The site on this UPF0033 domain-containing protein posed a mixed chemical problem: a binder had to cover exposed nonpolar side chains on a largely helical surface while accommodating the charged and polar residues around them. The binder was a nanobody (VHH).

Target sequence: MTNPAEKPMNNHSGGTPSEDTSLDLSGVVCPINFVKTKLKLESLSSGQILRVVLDKGEPLRNVPRSIRQEGHAILYAEEHGEQGWLWIRKK

Starting nanobody: QLQLVESGGGLVQAGGSLRLSCTASGSAYAMGWFRQGPGKEREFVAYINLYDGSTYYADSVKGRFTISRDNAKNTLYLQMNSLKSEDTAVYYCAAFTGISLTRLVWGKGTRVTVSS

The two are predicted to dock like this:
């Protein structure tokens, strides 16, 4: 039996949010990853949740900031090896 | 406000070529091409960093499409070779003038139709 190392970036109770859709942006550079996230959120209704997979480093630093600037909420984040997963609620 | 004007779209047979142009009214940090096919979401095609010239392509177009620019004409190009029916889309020029979301500018788009 394997023990995956899951380390949430936040310390909130309630577990991992249940996403309505997801978008895998592993390997996608800035600012393309941000544009793809923005376009996907525009297709959602207010309150829907998008899970986004991003590489560590510049994507995890820049994409959440830009998403918050648009008024969306980042509900939860997890590290998964060389990637980070974000759960975003459409404003 | 930066303005982007695309041109070069049209009808072309599969296997053919087209060159798209995008003329910018001012400076940008980076520019790229996105496309939206029938019933699909707008997707990334190609990107160029205008500072260092580095480029990045969607896997579906690598080896067939080439992004380039002409600084004297302030014009971005997309050379599209070996066109396939799945390349049919409205192609949008995009410009990134800064980090802020209000600095992302889209062109109006130019339609490309690839017939078999």
């Amino acid at each position: 039996m394997t023990n995956p190392a899951e380390k949430p970036m936040n310390n909130h109770s309630g577990g991992t949010p249940s996403e309505d859709t997801s978008l895998d942006l592993s390997g996608v550079v800035c600012p393309i990853n941000f544009v793809k996230t923005k376009l996907k959120l525009e297709s959602l209704s207010s309150g829907q949740i998008l899970r986004v997979v991003l590489d560590k480093g510049e994507p995890l630093r820049n994409v959440p900031r830009s998403i918050r600037q648009e008024g969306h909420a980042i509900l939860y984040a997890e590290e998964h090896g060389e990637q980070g997963w974000l759960w975003i609620r459409k404003k | 406000q930066l303005q982007l004007v695309e041109s070069g779209g049209g009808l072309v047979q599969a296997g053919g070529s087209l060159r798209l142009s995008c003329t910018a009214s001012g400076s940008a940090y980076a520019m790229g091409w996105f496309r939206q096919g029938p019933g699909k979401e707008r997707e990334f095609v190609a990107y160029i960093n205008l500072y260092d010239g580095s480029t990045y392509y969607a896997d579906s177009v690598k080896g067939r499409f080439t992004i380039s620019r002409d600084n004297a004409k302030n014009t971005l190009y997309l050379q599209m070779n070996s066109l396939k029916s799945e390349d049919t889309a409205v192609y949008y020029c995009a410009a990134f003038t800064g980090i802020s979301l209000t600095r992302l500018v889209w062109g109006k788009g130019t339609r490309v139709t690839v017939s078999s």

Binding was never measured, and every structure and outcome described here was computed. Residues are numbered sequentially along each chain, not by an antibody scheme.

In the starting model, nanobody framework residues F34, F44, Y47 and W106 covered target P31, I32, V35 and L39. From the third binding loop (CDR3), F96, L101 and L104 met target P31, F34, V35 and K38. Each design introduced replacements into the incumbent, the best nanobody so far, and was compared with it.

## Design 1: Y56F

Y56F, on the flank of CDR2, left the ranking essentially unchanged. The tyrosine had rested against target V29. Its hydroxyl appeared to add little, although the phenylalanine variant could not be placed reliably. The starting nanobody remained the incumbent.

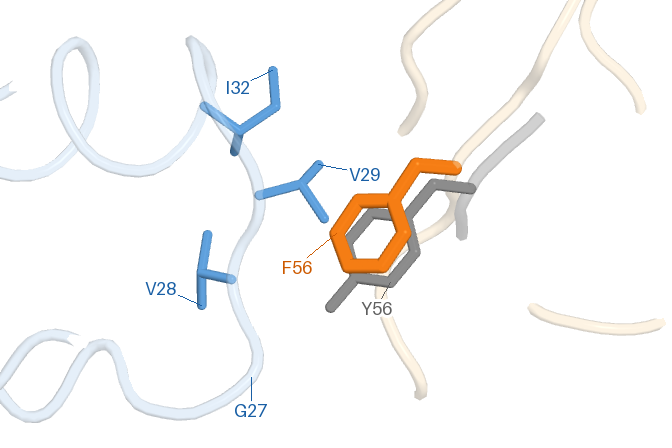
Y56F near target V29 and I32, with the old side chain gray, the new one orange and target residues blue. Throughout, dashed lines are the polar contacts of just the one model drawn; the text counts only contacts that most of the models share.

## Design 2: F96A

F96A, at the start of CDR3, was predicted to bind worse and was dropped. The ring had covered target P31 and V35, which a methyl group probably could not do. The variant's position on the target was uncertain.

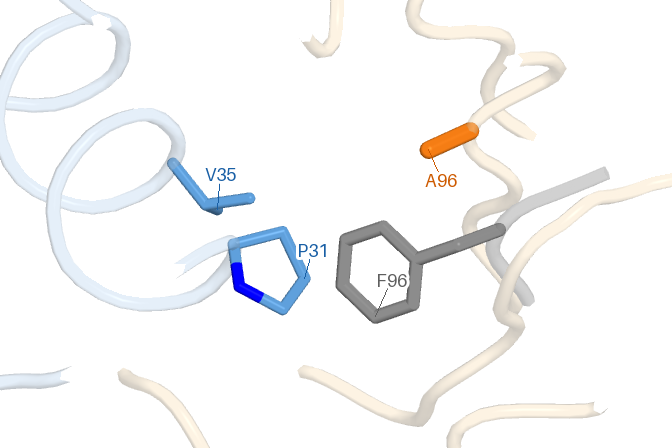
F96A beside target P31 and V35.

## Design 3: Y56I and S100E

Combining Y56I with S100E in CDR3 gave a higher-ranking design, which became the incumbent. I56 only grazed target V29 and I32, whereas the tyrosine had packed against V29. S100 had lacked a steady partner, but the negatively charged E100 formed a salt bridge with target R65. That pairing may have helped, though neither replacement was tested alone.

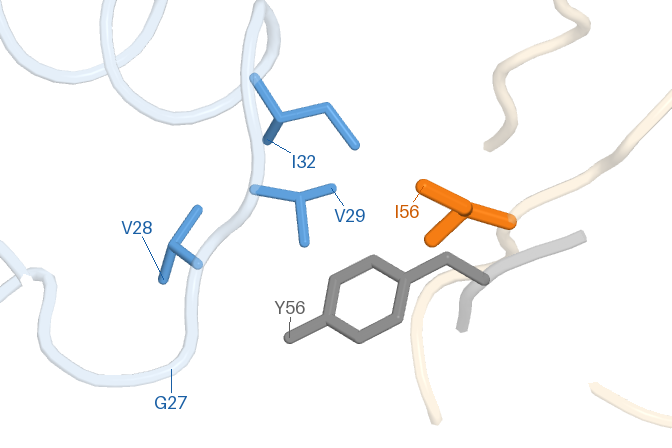
Y56I near target V28, V29 and I32.

## Design 4: T102Y and L104Q

The CDR3 replacements T102Y and L104Q together ranked far lower and were discarded. T102 had lain against target S66 and hydrogen-bonded to target Q69, while L104 had covered target V35 and K38. No dependable arrangement emerged for the variant. A bulky ring at 102, a polar amide at 104, or both could have been responsible.

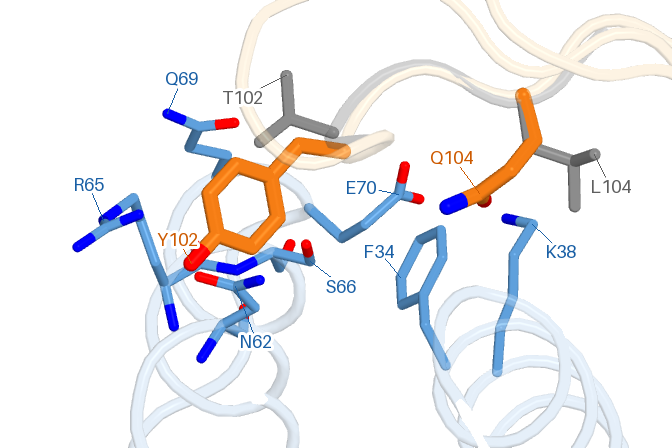
T102Y and L104Q laid onto the earlier design's pose, near target F34, K38, S66 and Q69.

## Design 5: T102I and L104R

Pairing T102I with L104R was predicted to bind far worse, so the incumbent stood. The new contacts were uncertain. Isoleucine removed the hydroxyl near target Q69, and arginine brought a positive charge to a position facing target V35 and the like-charged K38. The two effects could not be separated here.

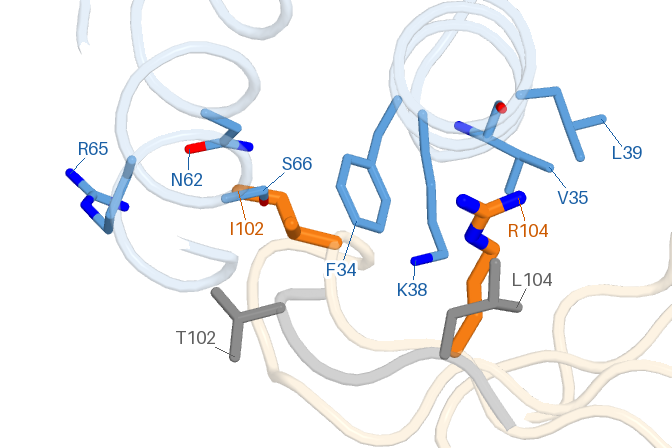
T102I and L104R laid onto the earlier design's pose, near target V35, K38 and S66.

## Design 6: L104V

L104V ranked higher and was carried forward with I56 and E100. Valine retained the contacts with target V35 and K38 and added target F34, while the backbone of binder T102 gained a hydrogen bond to target S66. The shorter nonpolar side chain may have let the loop settle closer to the helices.

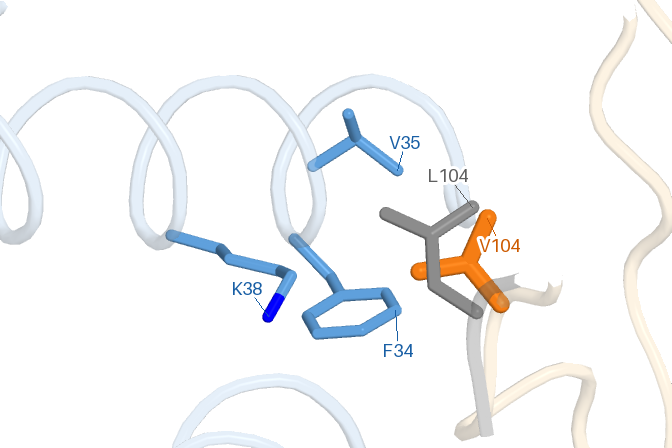
L104V against target F34, V35 and K38.

## Design 7: R103Y

With R103Y in CDR3, the nanobody ranked far below the incumbent. Arginine had only brushed target F34 and Q69, and the variant had no reliable placement. Such light contacts did not explain so large a loss.

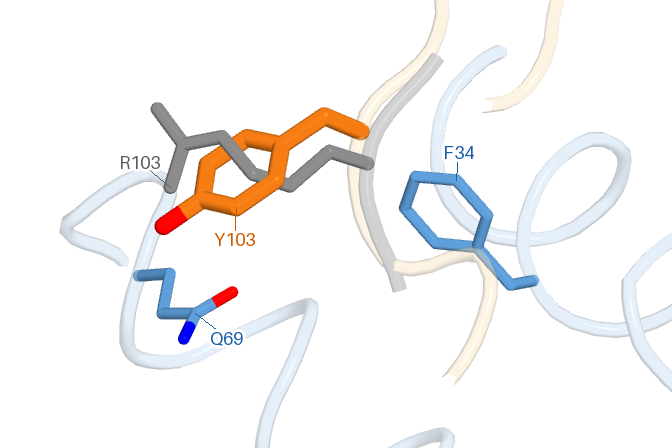
R103Y near target F34 and Q69.

## Design 8: R103T

R103T was predicted to bind worse, and arginine was retained. Threonine made the same marginal contacts with target F34 and Q69, so the arginine may have mattered through its charge or its influence on loop shape.

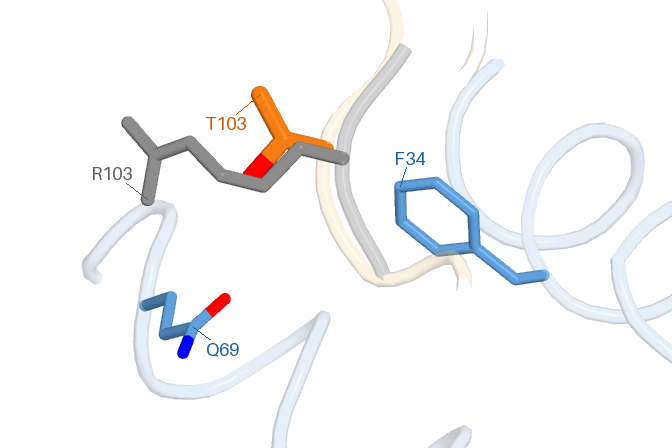
R103T near target F34 and Q69.

## Design 9: Y47W

Y47W, on the strand leading into CDR2, ranked much lower and was not kept. In the incumbent, the tyrosine lay against target P31, a common pairing of aromatic ring and proline. The larger indole may not have fitted, but the modelled complex was too uncertain to confirm this.

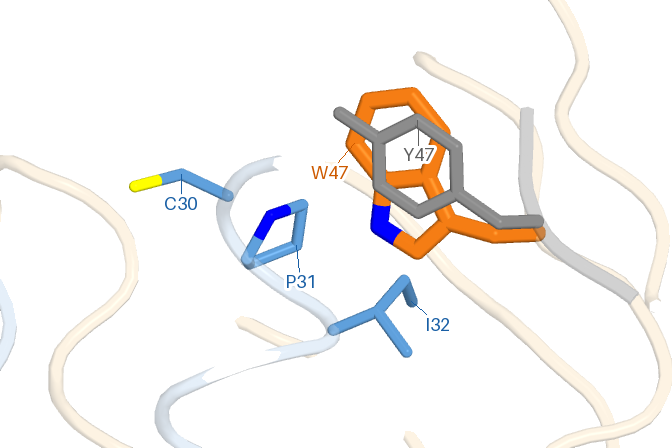
Y47W beside target C30, P31 and I32.

## Design 10: L101W and R103Y

Predicted binding was far worse with L101W and R103Y, and both were dropped. L101 had contacted target P31, and R103 had skimmed target F34 and Q69; their successors could not be positioned with confidence. Because R103Y alone had caused a large loss, the effect of tryptophan remained unknown.

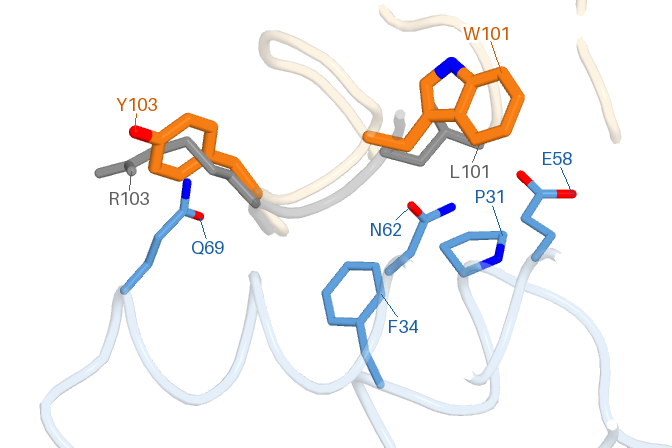
L101W and R103Y near target P31, F34, N62 and Q69.

## Design 11: F96L

F96L ranked far lower, leaving the incumbent in place. Phenylalanine had spanned target P31 and V35, whereas the leucine variant had no well-defined binding mode. Nonpolar character alone was apparently insufficient at this position.

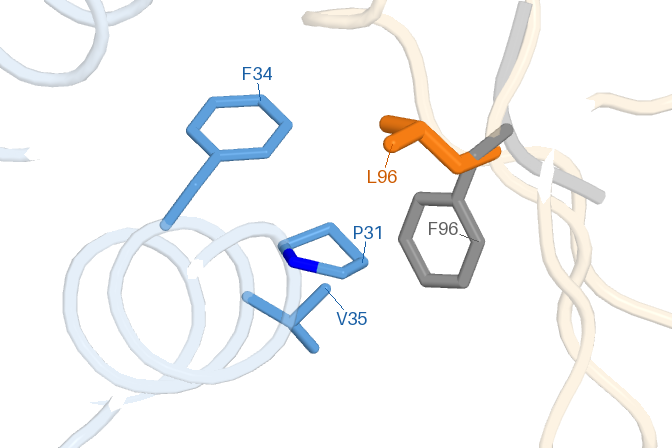
F96L near target P31, F34 and V35.

## Design 12: V104I

V104I was predicted to bind much worse, so valine stayed. Isoleucine still met target F34 and V35 but lost K38, and the backbone hydrogen bond from binder T102 to target S66 disappeared. That bond had also been absent with leucine at 104, suggesting that one extra carbon was enough to shift the loop.

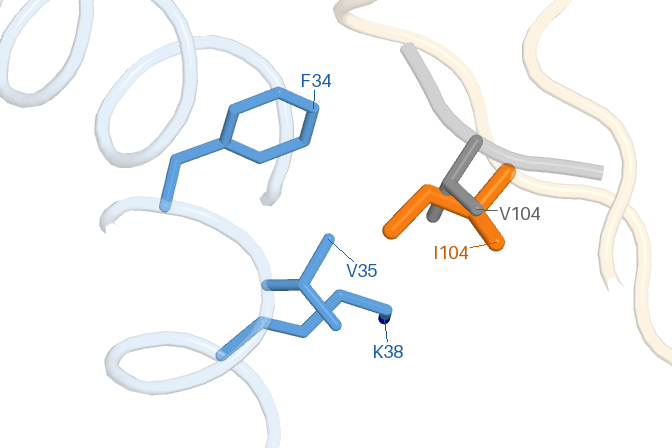
V104I against target F34, V35 and K38.

## Design 13: F96A

F96A, now made alongside I56, E100 and V104, ranked far lower and was rejected. Removing the ring that covered target P31 and V35 again left no trustworthy model of the complex. The accumulated replacements had evidently not compensated for it.

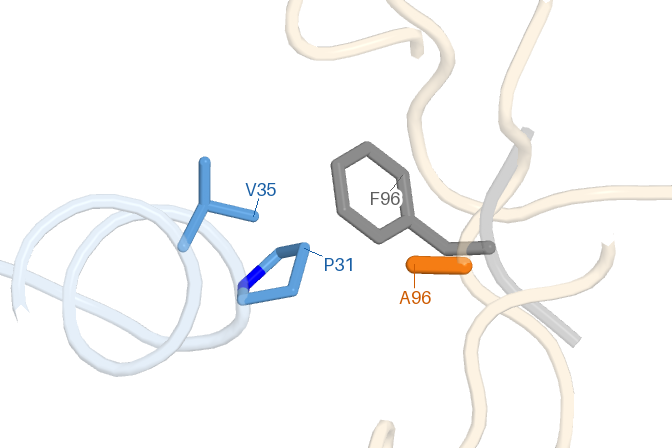
F96A beside target P31 and V35.

## Design 14: F96I and T102I

F96I with T102I ranked about level with the incumbent and did not displace it. I96 kept target P31 but lost V35. I102 preserved the packing and backbone hydrogen bond with target S66 and also reached target P31 and F34. Binder L101 moved from target P31 to R65 and Q69, and binder V104 lost target K38. Added packing at 102 may have offset losses elsewhere.

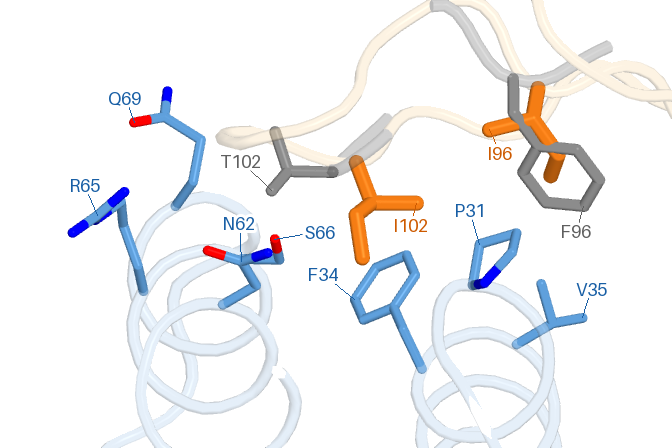
F96I and T102I near target P31, F34, V35 and S66.

## Design 15: T102L

T102L was predicted to bind far better and became the incumbent. Threonine had packed only against target S66. Leucine kept that contact and the backbone hydrogen bond while reaching target C30, P31, F34, N62 and V63, apparently filling a largely nonpolar recess between the helices.

Binder L101 exchanged target P31 for R65, binder V104 lost target F34, and the salt bridge from binder E100 to target R65 disappeared. Burial of the leucine probably outweighed these losses.

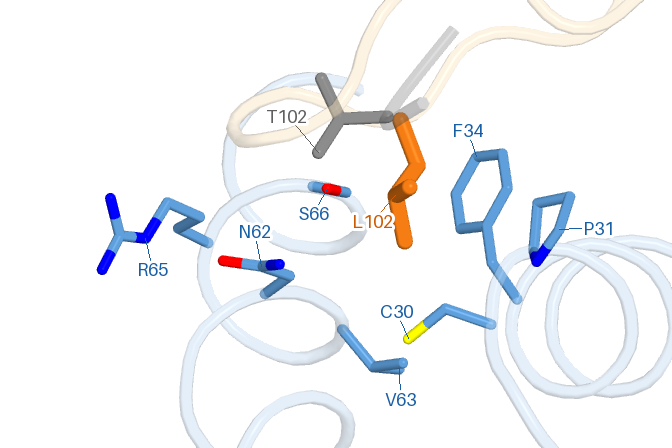
T102L among target C30, P31, F34, N62, V63 and S66.

## Design 16: F96H

F96H ranked far lower and was not adopted. Histidine maintained the contact with target P31 but not V35. Its smaller, more polar ring was probably a poorer cover for this hydrocarbon surface.

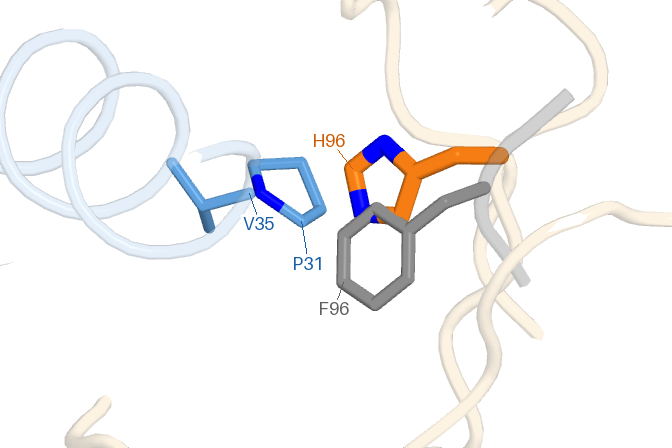
F96H beside target P31 and V35.

## The final design and the target's preferences

Design 15 was the best overall, carrying Y56I, S100E, T102L and L104V. It ranked far higher than the starting nanobody, and its interface was predicted with confidence.

Final nanobody: QLQLVESGGGLVQAGGSLRLSCTASGSAYAMGWFRQGPGKEREFVAYINLYDGSTIYADSVKGRFTISRDNAKNTLYLQMNSLKSEDTAVYYCAAFTGIELLRVVWGKGTRVTVSS

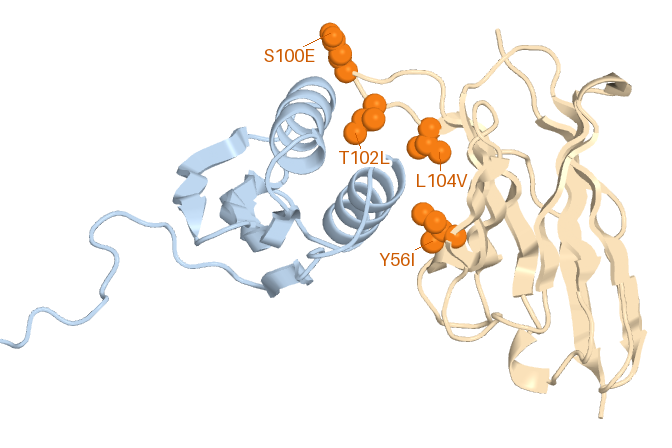
The final complex, with the target pale blue, the binder pale orange and side chains that differ from the start as orange spheres.

The predictions favored closely fitted nonpolar side chains in the binder's CDR3: leucine at 102 between the target helices, compact valine at 104 against target V35 and K38, and phenylalanine at 96 across target P31 and V35. Backbone hydrogen bonds from binder I99 and L102 to target N62 and S66, respectively, accompanied this packing. Binder Y47 covered target P31 and I32, supported by the untested binder aromatics Y29, F34, F44 and W106. Arginine was preferred at binder 103 for reasons the contacts did not reveal, while the E100 salt bridge was absent from the best model.

The predictions argued against alanine, leucine or histidine at binder 96, tryptophan at 47, tyrosine or threonine at 103, and leucine or isoleucine in place of V104. Glutamine or arginine at 104 and tyrosine at 102 also appeared in much lower-ranking designs, though only within paired replacements.